The target was the TnsA endonuclease N-terminal domain-containing protein from Eubacteriales.

Target sequence: MEKANLKAREYRFFSQKNQKMICLHSEQALAYARYLEDRLWVAAYEACVPLELTDQIDPWGIRPLYFKTAWVSDFHLVYTDGKQAVRELVRLEDLKKQAIIERLELSRRYWMGVAFSHPVEWKVEVVDYKKSL

Starting binder sequence: DDDDDDDEEEEEEYLFALIRIFRDILLDLLEKIKENNPDDDDEEIEAMIKIVKNPDFVDEILKFVKEGGKDYDDVVEWFKKVYKKLASIEFQ

All structures and effects on binding described here, however plausible, were computed rather than measured.

## Mutant 1: V76E and Y83M

The binder edits V76E and Y83M ranked worse than the starting design. Both sit in helix 4, where V76 had packed against target L95 and K96, and Y83 against target L92, V126 and Y129. The mutant could not be docked reliably. A carboxylate beside leucine or the loss of the ring could have been responsible.

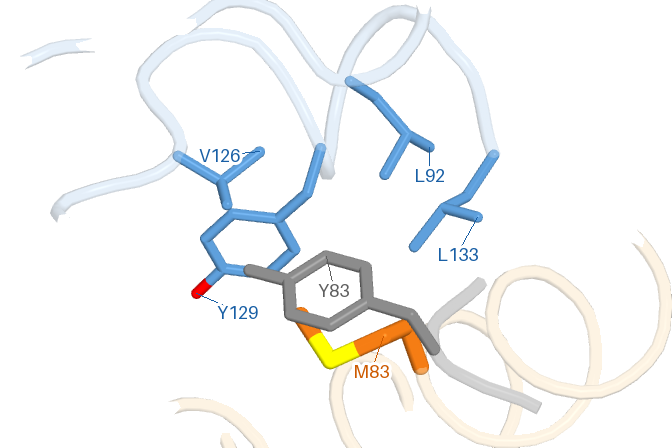
Y83M near target L92, V126 and Y129, with the old side chain gray, the new one orange and target residues blue. Only one of the repeated predictions is pictured each time, with dashes for its possible hydrogen bonds; the discussion ignores those that don't recur across predictions.

## Mutant 2: I25Q and K84Y

Combining I25Q with K84Y gave a far worse ranking and no dependable binding pose. I25, in binder helix 1, had rested on target V124 and V126, and binder K84 on target L92. A polar amide probably suited the valines poorly, though the bulky tyrosine may also have interfered.

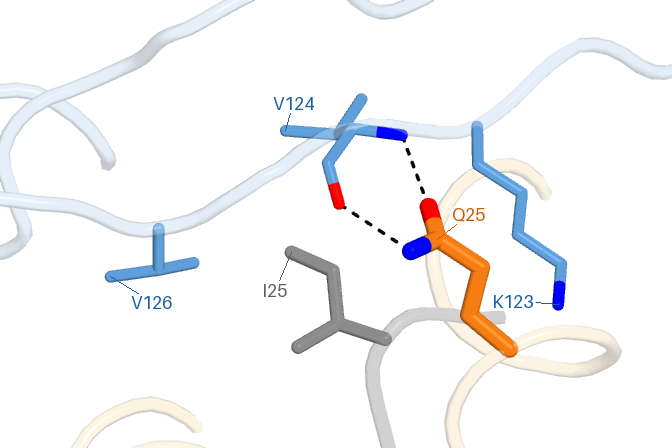
I25Q beside target K123, V124 and V126.

## Mutant 3: R20T and Y83M

The R20T and Y83M mutant ranked worse. In helix 1, threonine gave up the salt bridge from binder R20 to target E105 and only grazed target R108. M83 kept target L92 and V126 but lost Y129. The binder shifted, and its Y72 lost a hydrogen bond to the target L95 backbone. Neither edit could be blamed alone.

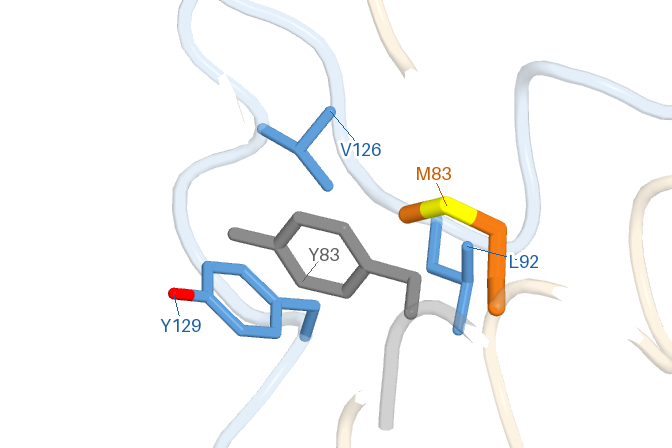
Y83M with target L92, V126 and Y129.

## Mutant 4: R20T and V76G

Pairing R20T with V76G ranked far worse, and the binder's placement became uncertain. Glycine removed the side chain that had met target L95 and K96, and it tends to destabilize helices. Either effect may have compounded the loss of the arginine's bridge to target E105.

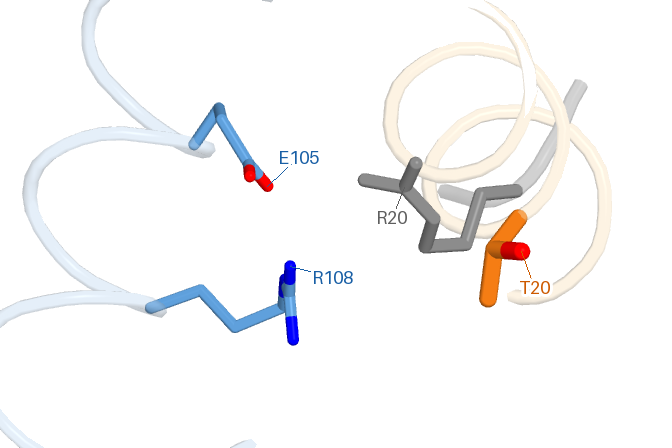
R20T near target E105 and R108.

## Mutant 5: R20F and K84Q

With R20F and K84Q, the ranking was worse. Binder F20 still lay against target R108, without the charge repulsion but also without the bridge to E105. Q84 stayed on target L92. The contacts did not single out a cause, and the starting design remained the best so far.

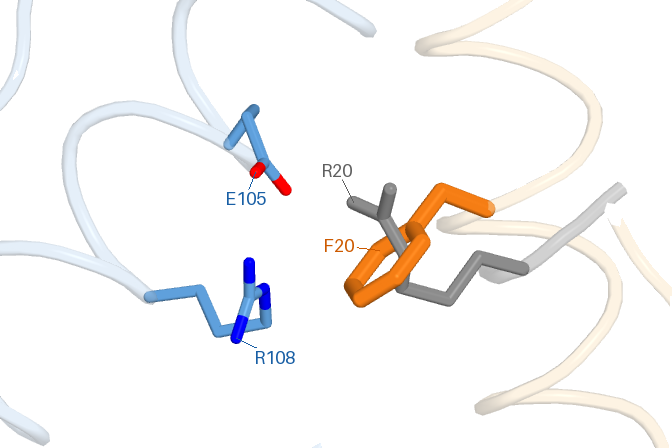
R20F near target E105 and R108.

## Mutant 6: D28V and S88D

D28V together with S88D ranked better. In helix 1, binder D28 had formed a salt bridge with target K123 but sat near the like-charged E125; valine packed against both. In helix 4, S88 had made no lasting contact, whereas D88 hydrogen-bonded to target Y129 and formed a salt bridge with K130. Relieved repulsion and the new polar contacts may both have helped. Both edits were carried forward.

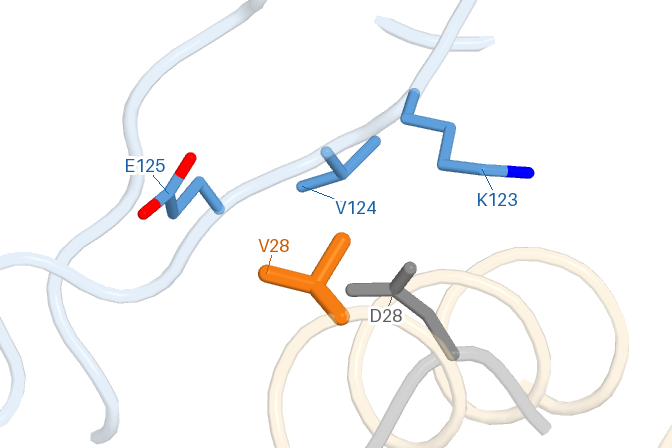
D28V against target K123, V124 and E125.

## Mutant 7: I25L and Y72F

The mutant carrying I25L and Y72F ranked far worse than the new best design. Binder L25 kept target V124 and V126 but exchanged L95 for E125. F72, in helix 4, stayed on target K96 and Q98 but lacked the hydroxyl for bonding to the L95 backbone. The bridge from binder K80 to target E93 also disappeared. Loosening around target L95 was one possible explanation.

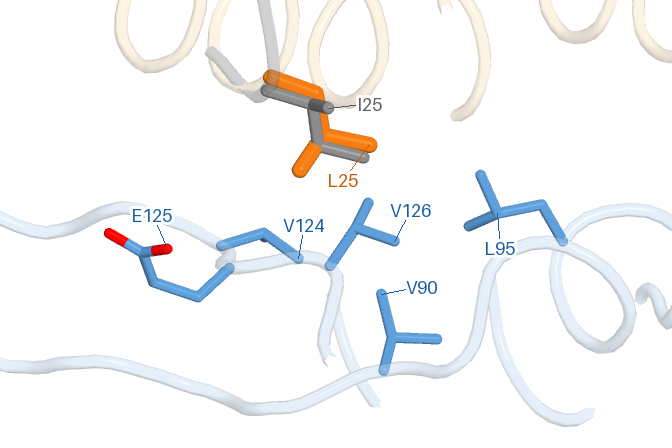
I25L among target L95, V124, E125 and V126.

## Mutant 8: K32E and Y83W

A far worse ranking followed K32E and Y83W, with no trustworthy pose. Binder K32, in helix 1, had paired with target E125 and bonded to the S132 backbone, so glutamate would be expected to turn attraction into repulsion. Tryptophan may also have been too large for the space by target L92, V126 and Y129.

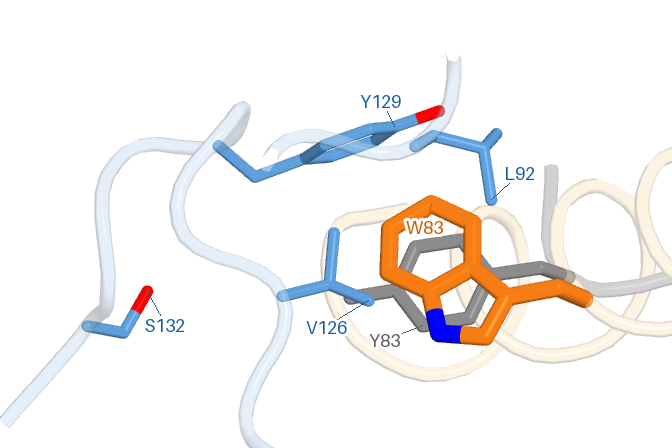
Y83W near target L92, V126, Y129 and S132.

## Mutant 9: D24E and V28H

The helix 1 edits D24E and V28H ranked better. Binder D24 had hardly reached the target strand, while the longer glutamate packed against target R108 and W122. H28 retained valine's packing on target K123 and E125 and added a hydrogen bond to E125. Greater reach and a suitable hydrogen-bond donor plausibly contributed. This mutant became the best design so far.

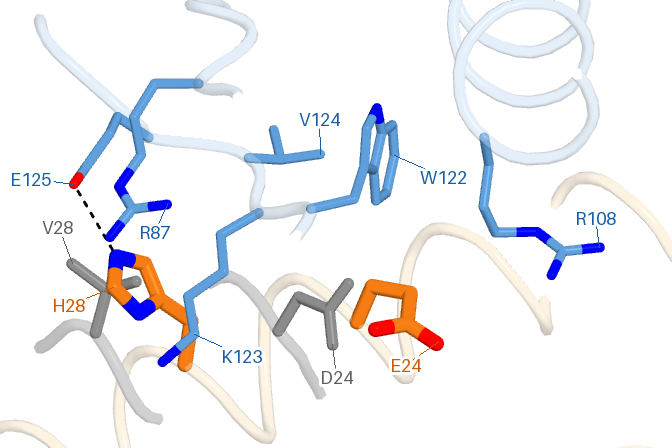
V28H and D24E with target R108, W122, K123 and E125.

## Mutant 10: F79Y and V82I

Although conservative, F79Y and V82I in helix 4 ranked far worse. Binder residue 79 still packed on target L95, and residue 82 still had no persistent target contact. The contacts left the drop unexplained; a buried hydroxyl or crowding within the binder was conceivable.

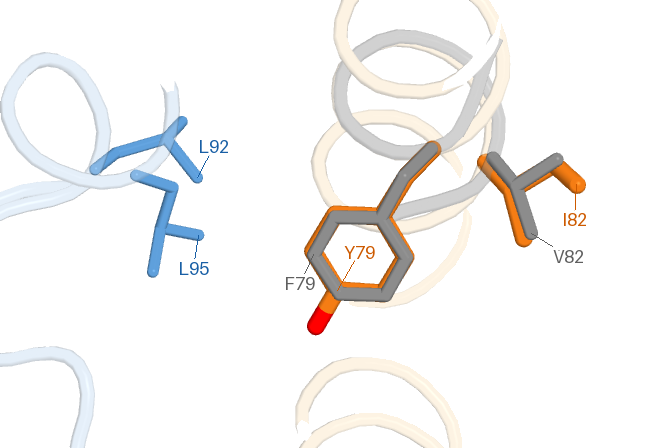
F79Y and V82I near target L92 and L95.

## Mutant 11: F22A and E24Q

Introducing F22A and E24Q made the design rank worse. Alanine, in binder helix 1, no longer reached target L95 as F22 had. Q24 left target R108 and W122 for K123 and a hydrogen bond to the V124 backbone. These contacts apparently did not make up for the lost hydrophobic packing, the lost charge near R108, or both.

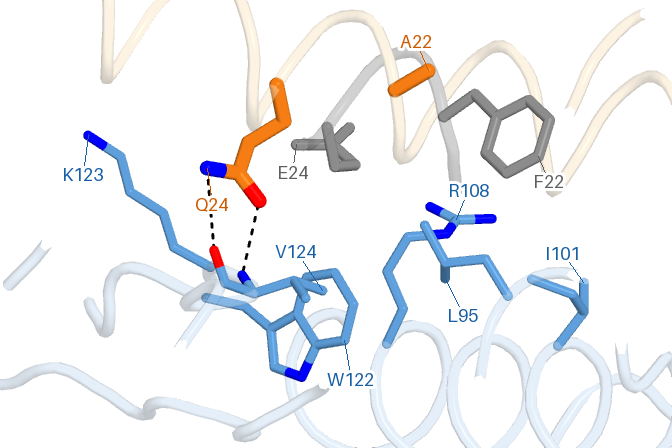
E24Q and F22A near target L95, R108, W122, K123 and V124.

## Mutant 12: R20Y and F91L

R20Y with F91L ranked far worse. Like phenylalanine before it, binder Y20 packed on target R108 without bridging to E105. In the binder's terminal loop, L91 kept target K130 but lost S132. An ill-fitting ring at 20 or reduced coverage at 91 could have contributed.

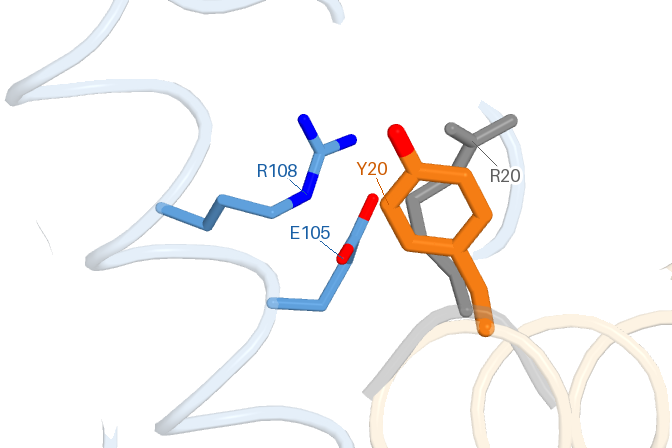
R20Y near target E105 and R108.

## Mutant 13: R20T and Y72F

The combination of R20T and Y72F ranked better. Binder T20 packed against target R108, giving up both the repulsion there and the bridge to E105. F72 lost tyrosine's contact with target Q98, while binder Y14 gained target I101 and left R63.

Each edit had earlier appeared in mutants that ranked worse, so context evidently mattered. Y72 now had no backbone hydrogen bond to lose, and binder E24 had reached target R108, which may have made both edits easier to accommodate. Both were kept.

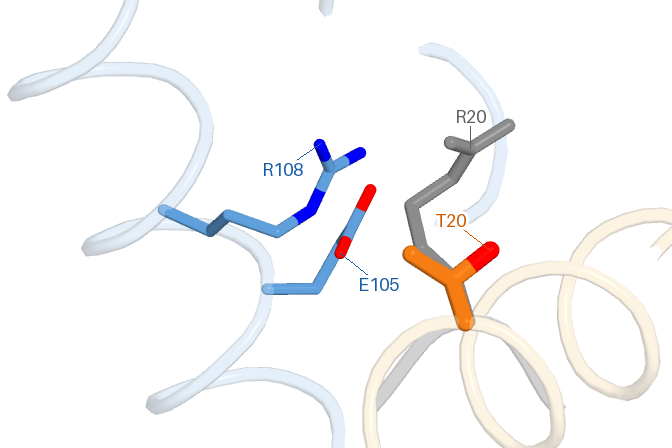
R20T near target E105 and R108.

## Mutant 14: L18I and Y83R

Against this new best design, L18I and Y83R ranked far worse and yielded no reliable pose. Binder L18, in helix 1, had packed on target I101, where isoleucine's different branching may have fitted poorly. Arginine would also have placed a charge against the largely nonpolar target L92, V126 and Y129.

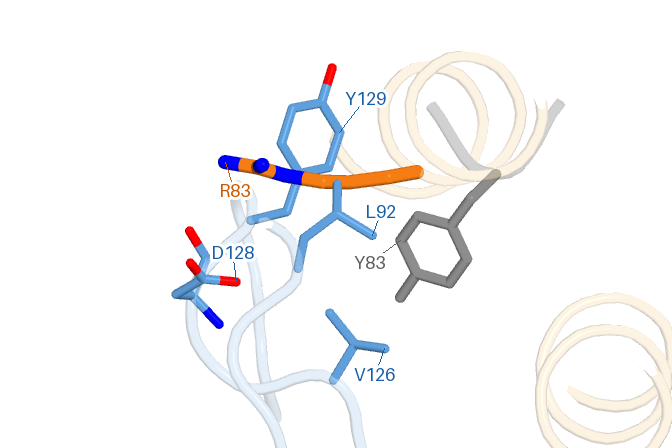
Y83R, laid onto the earlier design's pose, near target L92, V126, D128 and Y129.

## Mutant 15: Y83M and K84W

The ranking was also far worse for Y83M with K84W. Binder M83 retained the tyrosine's partners, while W84 stayed on target L92 but exchanged Y129 for K130. Binder D88 lost its bonds to target Y129 and K130, and binder E24 left target R108. The altered packing may have disturbed the neighboring polar contacts.

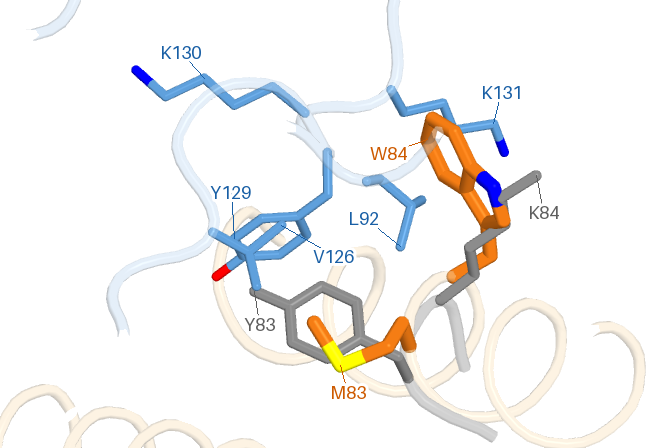
Y83M and K84W with target L92, V126, Y129 and K130.

## Mutant 16: F22W and E31Y

F22W and E31Y left the ranking about the same. Binder W22 still packed on target L95, although binder F79 lost that contact. Y31, in helix 1, gave up glutamate's salt bridge to target K123, suggesting that this bridge was dispensable. Neither edit was kept.

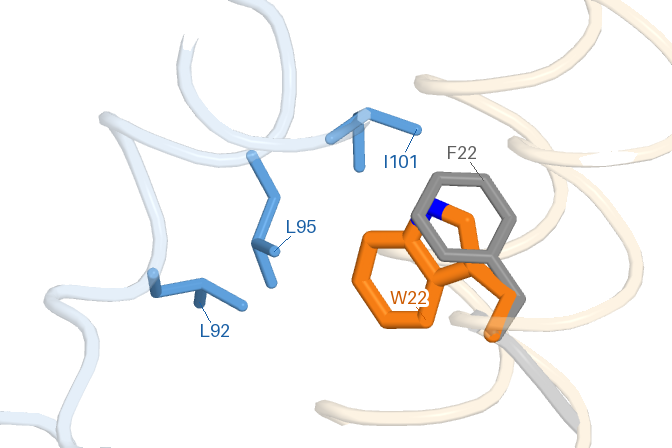
F22W near target L92, L95 and I101.

## Mutant 17: F22L and K32R

The F22L and K32R mutant ranked about level with the best design so far. Binder L22 maintained hydrophobic contact with target L95. R32 preserved the bridge to target E125 and added backbone hydrogen bonds and packing at S132 and L133. These contacts, at the possibly mobile end of the target chain, brought no net gain, and the edits were dropped.

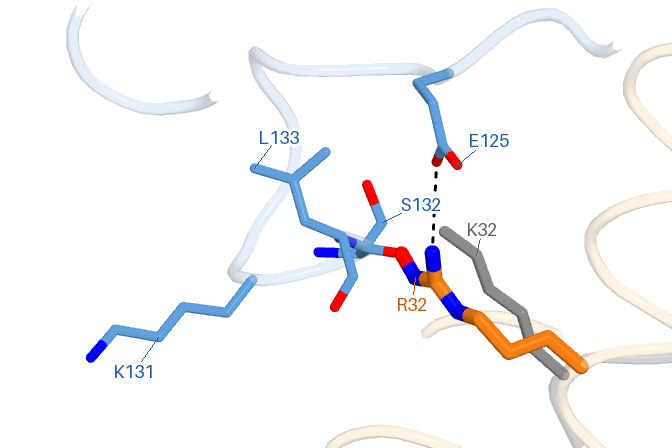
K32R with target E125, S132 and L133.

## Mutant 18: A17V and A87L

Enlarging two binder alanines with A17V and A87L made little difference to the ranking. V17, in helix 1, added target G61 to its contact with E105. L87, in helix 4, moved from target Y129 to S132, and binder Y83, K84 and D88 also lost contacts with Y129. Gains and losses may have cancelled, and neither edit was retained.

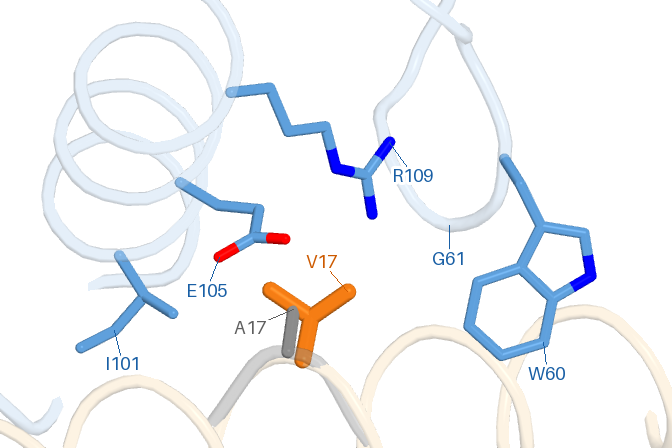
A17V near target W60, G61 and E105.

## Final design and target preferences

Mutant 13 was the best overall, carrying R20T, D24E, D28H, Y72F and S88D. It ranked far better than the start, and its interface was predicted with confidence.

Final binder sequence: DDDDDDDEEEEEEYLFALITIFREILLHLLEKIKENNPDDDDEEIEAMIKIVKNPDFVDEILKFVKEGGKDFDDVVEWFKKVYKKLADIEFQ

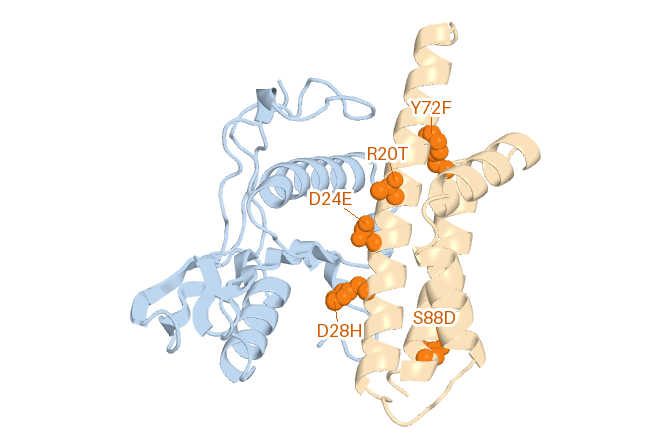
The final complex, with the target pale blue, the binder pale orange and side chains that differ from the start as orange spheres.

The predictions favored a nonpolar center built from binder helices 1 and 4. Y14, L18 and I21 covered target I101, while F22, I25, V76 and F79 surrounded target L95, and Y83 met target L92, V126 and Y129. Position 22 tolerated leucine or tryptophan, but the mutants with substitutions at 25, 76 or 83 all ranked lower.

Around this center, the predictions favored matched polar side chains: glutamate at binder 24 by target R108 and W122, histidine at 28 and a positive residue at 32 for target E125, and aspartate at 88 for target Y129 and K130. Threonine at 20 and phenylalanine at 72 were favored only together, in the later background.

The computed rankings argued against charge or glycine in the nonpolar center, acidic residues facing target E125, and aromatic rings at binder 20 or 84. Because every mutant carried two edits, these preferences remained inferences rather than isolated effects.